# Interface mutations in a minibinder against a recombination protein

Target, a recombination protein: MHTETKHTKIPARVMAAVALRDSVNGPATCIICGAPGGPWCHVVRRSQGGRGDTERNIVTLCYECHYAFDEGLFMERLKPLGFECQQDVVDSVEEYIKGSYPDWTRESVTYHKWGDFSR

Starting minibinder, 70 residues: MSKEMEESLKANLLYVKTAATYLDEEKDELFKEEASKELIEIAQNSKSLEEMDERVEEMYEKQFAKFGLN

Backbone model:
């Protein structure tokens, strides 16, 4: 879908920062399985007000891990890696983000109309 | 060029390589060459990080449309 709003849209500068964070010695790779992936996946979903304008809410996931994270699909390929259900994938992504930003909370990356992110 | 613009250029060059992994082999080298050249020119000619960010965004809109990455 191509109907992102202004506050959930991901600027190129954020995609670039995420790619740099999620790489080692080459292009950014999926933080779950290490396959090639895109640095444009919201941790707090857009439908829940998840911001696109901060690297704190964006991670690199391959196509299948992105759907596993969002929809719980393709889980059979993730079972050898230790992921039994969608929640295991969600927990792993949040653990990764908290490893990069120890004070991270879902509220800290969720857009609110008035004032909450000005601090 | 400022230190923050140098870091932005580094990040963007890596993002170009990352985005290129979504292209067929024959297109990925052309995209990388064109986008990287434009990034370097933008970084060298921008007077601020804000100007650089705006010009980089415009460059990606053009390049992604050209290569079908949007």
């Amino acid at each position: 879908m191509h109907t992102e709003t202004k506050h959930t849209k991901i600027p190129a500068r954020v995609m670039a920062a995420v790619a740099l964070r999620d790489s080692v010695n080459g292009p950014a790779t999926c933080i779950i399985c290490g396959a090639p992936g895109g640095p444009w996946c919201h941790v707090v979903r857009r439908s829940q007000g998840g911001r696109g304008d901060t690297e704190r809410n964006i991670v690199t996931l391959c196509y299948e891990c992105h759907y596993a994270f969002d929809e719980g699909l393709f889980m059979e390929r993730l079972k050898p890696l230790g992921f039994e259900c969608q929640q295991d994938v969600v927990d792993s992504v949040e653990e990764y983000i908290k490893g990069s930003y120890p004070d991270w909370t879902r509220e800290s990356v969720t857009y609110h109309k008035w004032g909450d992110f000005s601090r | 060029m400022s230190k923050e613009m140098e870091e932005s250029l580094k990040a963007n060059l890596l993002y170009v390589k990352t985005a290129a992994t979504y292209l067929d082999e024959e297109k990925d080298e052309l995209f990388k060459e064109e986008a990287s050249k434009e990034l370097i020119e933008i970084a060298q000619n921008s007077k601020s990080l804000e100007e650089m960010d705006e010009r980089v965004e415009e460059m990606y809109e053009k390049q992604f449309a050209k290569f079908g990455l949007n």

The site combines a helical stretch of the target, including Ala12, Arg13, Met15, Ala16, Ala19 and Leu20, with loops that carry Ser23, Pro27, Ala28 and the segment from Pro36 to Trp40. It is largely nonpolar, and its many small residues leave the backbone accessible. Binder helix 1 lies across both parts, while helix 3 meets target Ala12 and Arg13.

The structures and binding outcomes described here are all predictions, with no measurements behind them. Each design is made from and compared with the baseline, the best design up to that point.

## Helix 1 across the target helix and loops

Design 1 makes Y22H in the starting sequence. Binder Tyr22 lies against target Gly37, Gly38 and Trp40 and hydrogen-bonds to the Gly38 backbone. Predicted binding is greatly reduced, and no reliable complex is obtained. In this background, the smaller histidine ring may provide too little surface to hold the loop.

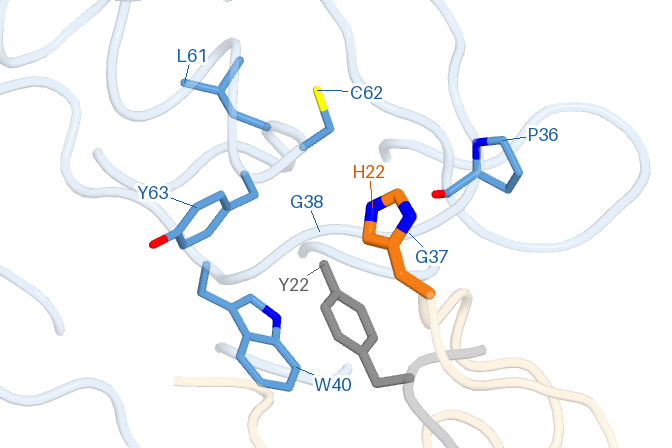
Y22H is shown near target Gly37, Gly38 and Trp40, with the old side chain gray, the new one orange and target residues blue. Throughout, dashed lines are the polar contacts of just the one model drawn; only those that persist from model to model count as bonds in the text.

Design 2 carries Y15I, at a binder tyrosine that spans target Met15, Ala16, Ala19, Pro39 and Trp40. Computed binding goes down sharply, leaving the binder's placement uncertain. Isoleucine is shorter and branches next to the backbone, which probably suits this space between helix and loop poorly.

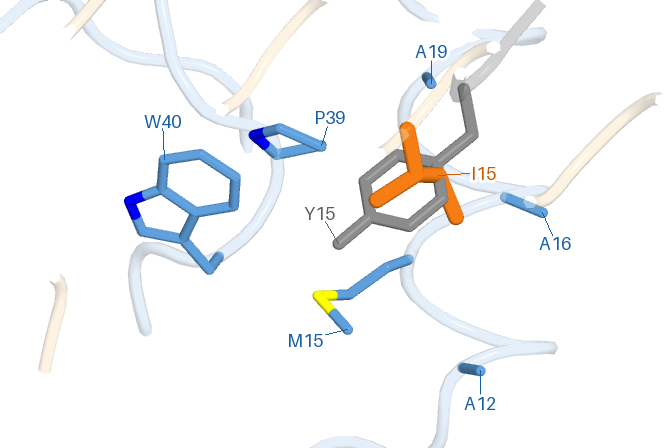
Y15I is shown among target Met15, Ala16, Ala19, Pro39 and Trp40.

In design 3, L14W replaces a leucine that rests on target Leu20 and Ser23. The calculation strongly disfavors it and finds no dependable binding mode. The indole is plausibly too large for a place where the two helices approach closely.

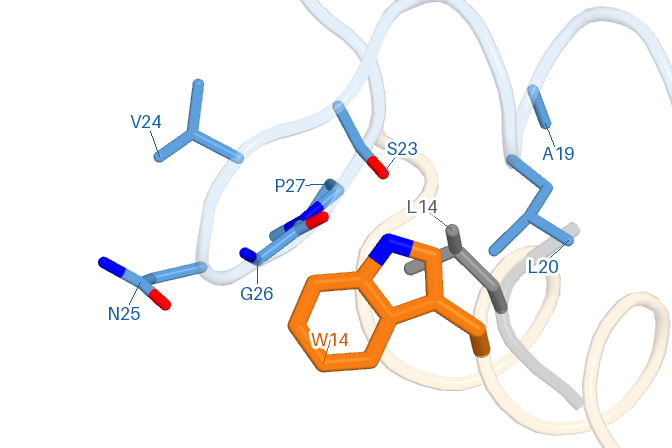
L14W is overlaid on the baseline pose beside target Ala19, Leu20 and Ser23.

## Helices 1 and 3 together

Design 4 combines K10R, Y22F, D53A and E57D. Binder Lys10 grazes target Leu20, and Tyr22 bonds to the target's Gly38 backbone. On helix 3, Asp53 contacts target Arg13 and Glu57 hydrogen-bonds to the backbone of target Ala12. The design is predicted to bind far worse, with no settled interface. Phenylalanine lacks the hydrogen-bonding hydroxyl and both helix 3 side chains become shorter, so several causes are possible.

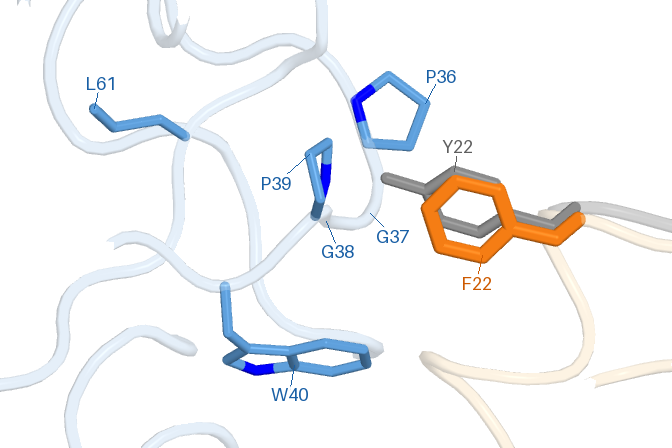
Y22F is shown beside target Gly37, Gly38, Pro39 and Trp40.

Design 5 combines A11L, L14R, Y22F and D53F. Binder Ala11 sits against target Ala16 and Leu20, while Leu14, Tyr22 and Asp53 meet the target at Leu20, the Gly38 loop and Arg13, respectively. Predicted binding falls steeply, and the new contacts cannot be assigned. Crowding at position 11 or a charge beside nonpolar target Leu20 could contribute, but neither is tested alone.

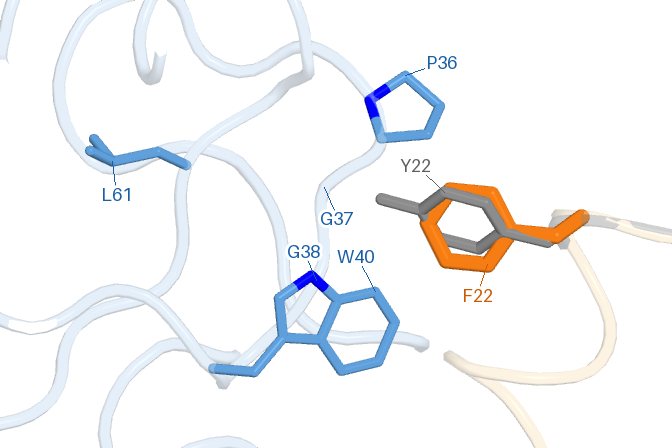
Y22F is overlaid on the baseline pose near target Gly37, Gly38 and Trp40.

## The middle of helix 1

Design 6 introduces A19M at a binder alanine with no consistent target contact. Predicted binding is greatly improved, and this design becomes the baseline. Met19 lies against target Trp40, while binder Tyr22 gives up its contact with target Gly37. The long, flexible methionine probably fills a gap that alanine cannot span, and its sulfur-containing side chain is a good partner for an aromatic ring.

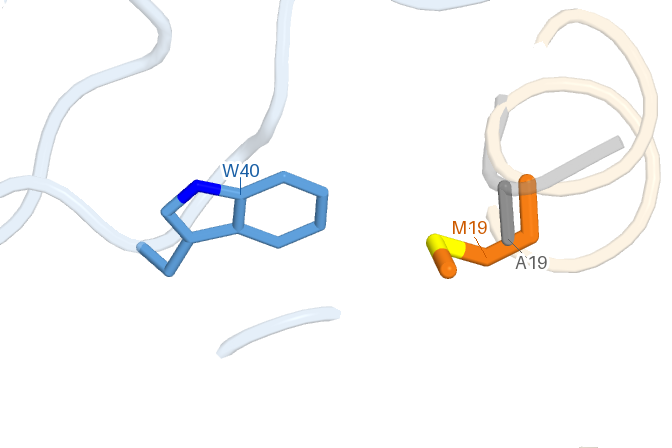
A19M is shown with target Trp40.

Design 7 adds T18I to this baseline. Binder Thr18 touches target Pro27 and Ala28 and hydrogen-bonds to the Ala28 backbone. The mutation is predicted to be severely damaging, and the binder has no well-defined position. Isoleucine keeps the branching of threonine but is larger and has no hydroxyl, which may leave a target backbone group covered without a partner.

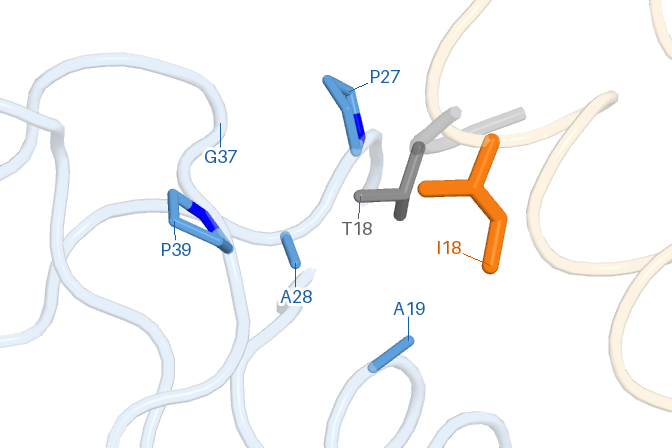
T18I is shown near target Pro27, Ala28 and Pro39.

Design 8 makes Y15P, where the tyrosine now contacts target Met15, Ala16, Ala19 and Pro39. Computed binding drops a long way, with no credible bound arrangement. Proline removes the aromatic surface and cannot donate a helical backbone hydrogen bond, so it likely disturbs helix 1 as well.

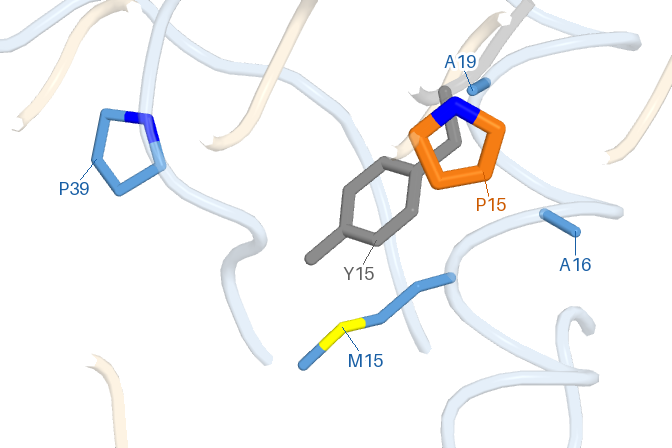
Y15P is shown with target Met15, Ala16, Ala19 and Pro39.

## The face toward target Leu20 and Pro27

Design 9 brings together A11R, N12E, Y15W and K17Y. Binder Ala11 and Tyr15 lie against the target helix, whereas Asn12 and Lys17 only brush target Ala16 and Pro27, respectively. The set is heavily disfavored by the calculation, and its interface is unresolved. Extra bulk at positions 11 and 15 is a reasonable suspect, although the individual effects cannot be separated.

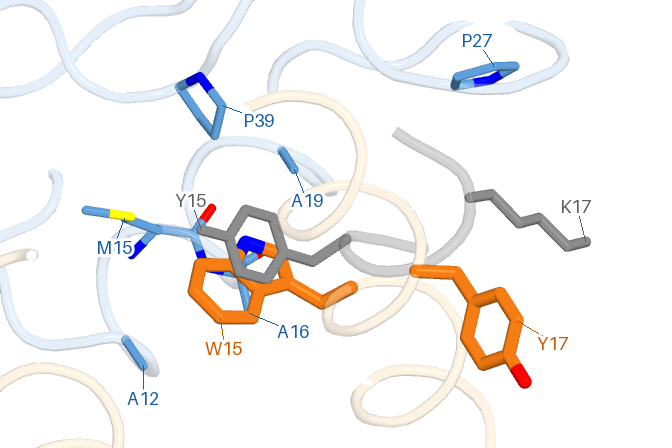
Y15W and K17Y are shown with target Met15, Ala16, Pro27 and Pro39.

Design 10 carries A11M alone, changing the alanine that meets target Ala16 and Leu20. It is predicted to bind much worse and yields no trustworthy complex. Unlike binder position 19, this position already reaches the target with a methyl group, so methionine probably pushes the helices apart.

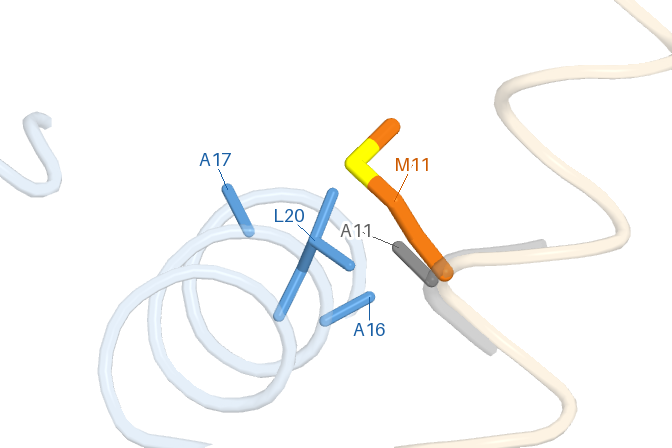
A11M is shown facing target Ala16, Ala17 and Leu20.

In design 11, L14F alters the leucine next to target Leu20 and Ser23. A large reduction in predicted binding follows, and the docking is indeterminate. Together with L14W, this suggests that nonpolar character is not sufficient here and that a rigid aromatic ring does not fit.

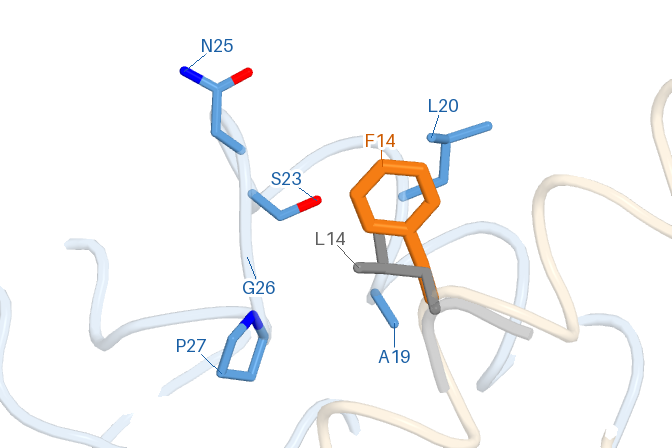
L14F is shown near target Ala19, Leu20, Ser23 and Pro27.

Design 12 combines K10Y, L14P, T18S and E57M. Binder Lys10 and Leu14 both contact target Leu20 in this baseline, and Thr18 and Glu57 bond to the backbones of target Ala28 and Ala12, respectively. Computed binding goes far down, without an interpretable interface. Proline within helix 1 is a likely cause, so the result says little about serine at position 18.

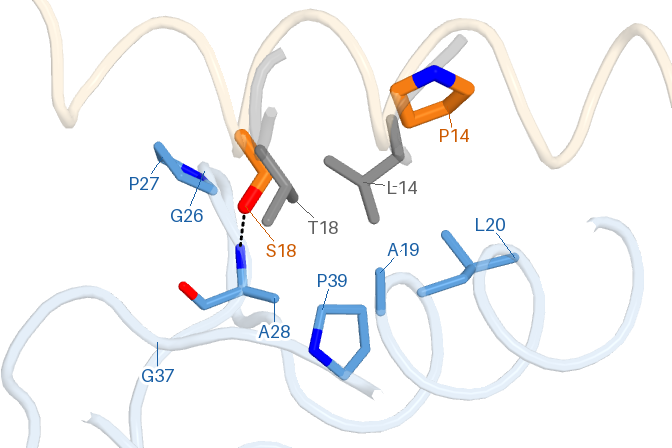
T18S and L14P are shown with target Leu20, Pro27 and Ala28.

## The target loops and adjoining helix

Design 13 makes T18W at the threonine that touches target Pro27 and bonds to target Ala28. The calculation disfavors it by a wide margin and cannot place the binder reliably. Tryptophan removes the hydroxyl and presumably needs much more room than the loop allows.

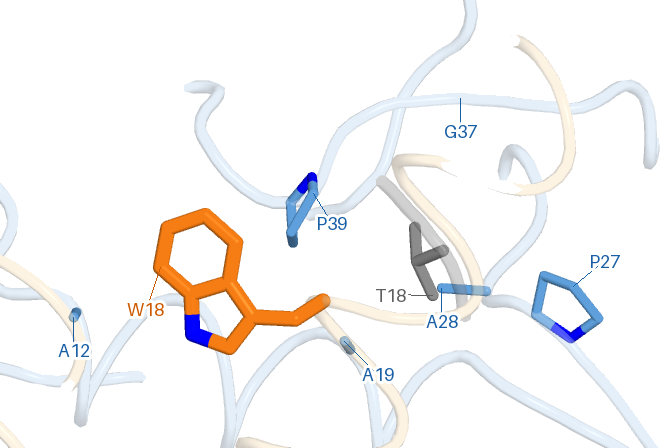
T18W is overlaid on the baseline pose near target Pro27, Ala28 and Pro39.

Design 14 applies Y22H to the baseline containing Met19, where binder Tyr22 bonds to the target's Gly38 backbone and touches Trp40. Predicted binding is improved, and the baseline now carries A19M and Y22H. His22 rests against target Gly38, without the former hydrogen bond.

This design differs from design 1 only by A19M, yet the effect of Y22H is reversed. One interpretation is that Met19 covers target Trp40 and makes the larger ring dispensable. The contacts do not explain why histidine is then preferred.

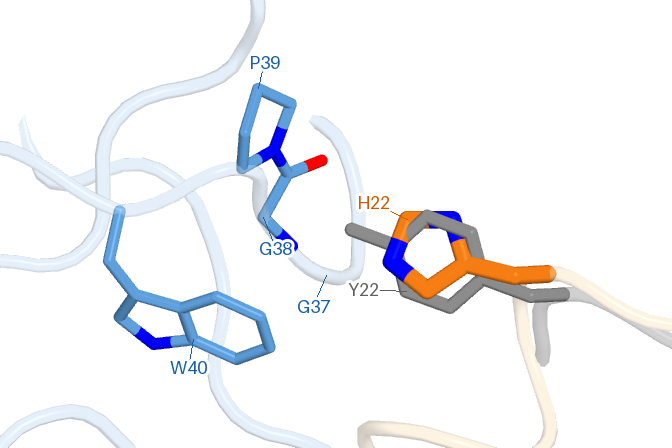
Y22H is shown beside target Gly37, Gly38, Pro39 and Trp40.

Design 15 introduces Y15L, with the tyrosine here touching target Met15, Ala16 and Trp40. Predicted binding is essentially unchanged, and the baseline keeps Tyr15. Leu15 contacts target Met15, Ala16, Ala19 and Pro39. Binder His22 gains contact with target Trp40 as Thr18 loses it, and both Lys17 and Thr18 lose contact with target Pro27.

Nonpolar packing thus appears able to stand in for the aromatic ring. Leucine may fit better than isoleucine because it branches farther from the backbone, but the two are tested in different backgrounds.

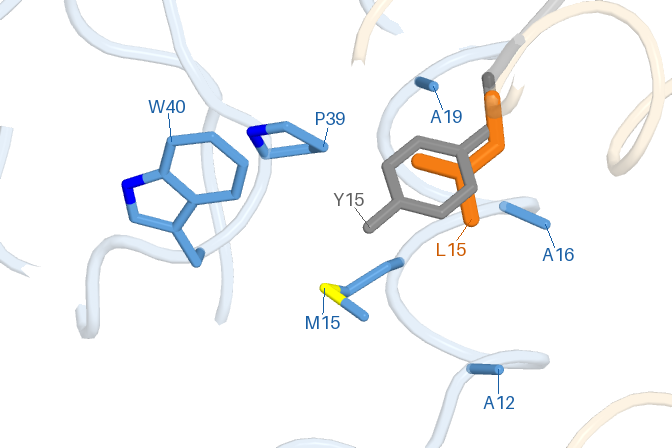
Y15L is shown among target Met15, Ala16, Ala19, Pro39 and Trp40.

## The patch from target Leu20 to Ala28

Design 16 makes L14W in the presence of Met19 and His22, where binder Leu14 contacts target Leu20. The mutation is predicted to be highly damaging, and no clear binding mode emerges. The apparent size limit at position 14 persists despite the changes farther along the helix.

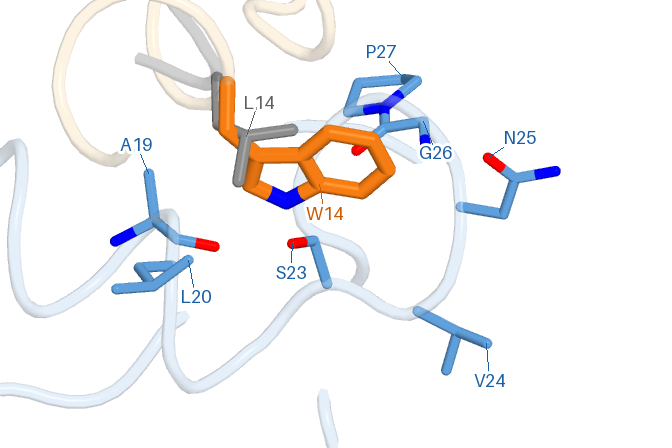
L14W is overlaid on the baseline pose near target Leu20, Ser23 and Pro27.

In design 17, K10V replaces a lysine lying against target Leu20. Computed binding goes down. Val10 only skims that leucine, and binder His22 loses its contact with target Gly38. The long hydrocarbon portion of lysine probably supplies packing that valine is too short to match.

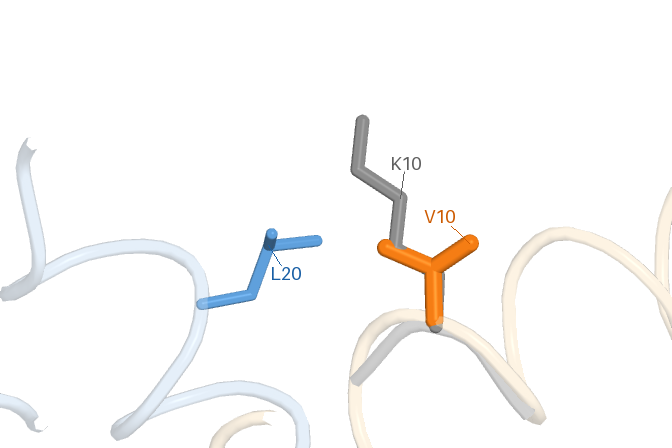
K10V is shown with target Leu20.

Design 18 carries T18Y. In this baseline, binder Thr18 touches target Pro27, Ala28 and Trp40 and retains its bond to the Ala28 backbone. The design is predicted to bind far worse, and its contacts are undetermined. Tyrosine has a hydroxyl, but at the far end of a bulky ring it is unlikely to reproduce the short-range bond of threonine.

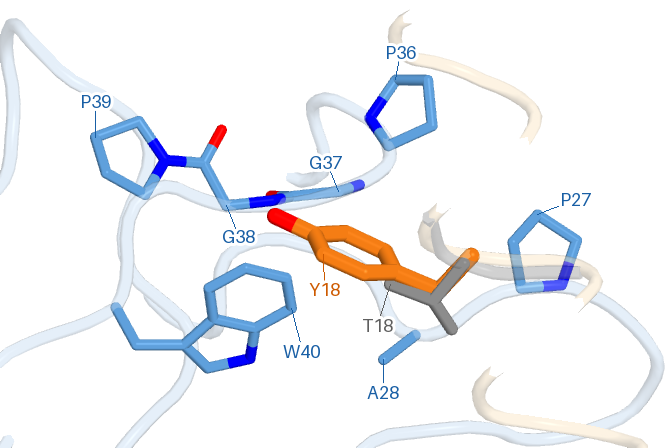
T18Y is overlaid on the baseline pose with target Pro27, Ala28 and Trp40.

Design 19 combines L14V, K17A, D28A and E57D. Binder Leu14 contacts target Leu20, Lys17 contacts target Pro27, and Asp28 on helix 2 has no persistent target partner. Binder Glu57 forms a salt bridge with target Lys9 and bonds to the backbone of target Ala12. Computed binding goes up, and all four mutations enter the baseline.

Val14 touches target Ala19 as well as Leu20, and binder Tyr15 regains contact with target Ala19. Binder Ala17 still meets target Pro27, while binder Ala28 stays out of steady contact. Asp57 loses both polar interactions and only grazes target Ala12. Smaller side chains may let helix 1 settle more closely, but no single mutation can be credited.

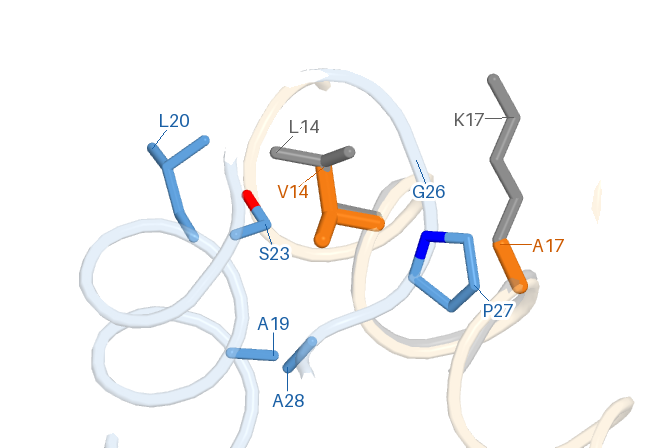
L14V and K17A are shown with target Ala19, Leu20, Ser23 and Pro27.

## The whole interface

Design 19 is the best overall and is predicted to bind far better than the start. It carries L14V, K17A, A19M, Y22H, D28A and E57D.

Its sequence is: MSKEMEESLKANLVYVATMATHLDEEKAELFKEEASKELIEIAQNSKSLEEMDERVDEMYEKQFAKFGLN

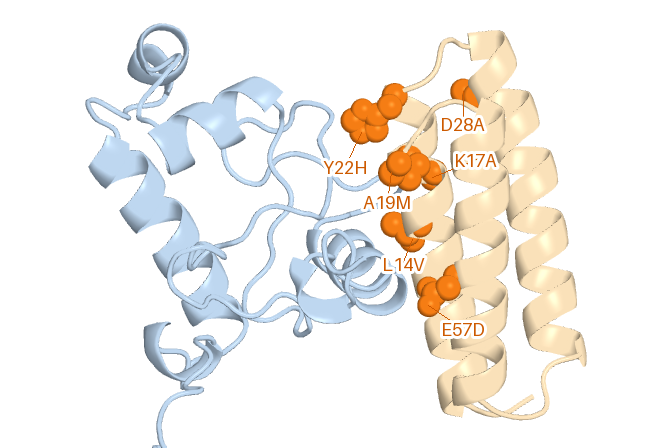
The final complex is shown with the target pale blue, the binder pale orange and the side chains that differ from the start as orange spheres.

The interface is modelled with confidence and rests mainly on binder helix 1. Against the target helix, the predictions favor a long side chain such as lysine at binder position 10, alanine at 11 and a compact aliphatic residue, valine or leucine, at 14. Position 15 calls for nonpolar surface between the target helix and Pro39, supplied by tyrosine or, in the background tested, by leucine.

At the loops, the predictions favor binder Thr18 bonded to the backbone of target Ala28, with binder Ala17 and Thr21 against target Pro27. Binder Met19 on target Trp40 gives the largest computed gain. With it present, histidine is favored at position 22, where in the final model it touches target Trp40 and bonds to the Gly37 backbone. On helix 3, Asp53 and Tyr60 contact target Arg13 and Ala12, respectively, although neither is tested alone.

The predictions argue against extra bulk at binder position 11, aromatic rings at 14, proline within helix 1, larger replacements for Thr18 and shortening Lys10 to valine. Isoleucine at 15 and histidine at 22 are both disfavored in the starting background. Overall, they favor a closely fitting helix, with small side chains where the target is near and a longer nonpolar one where target Trp40 lies within reach.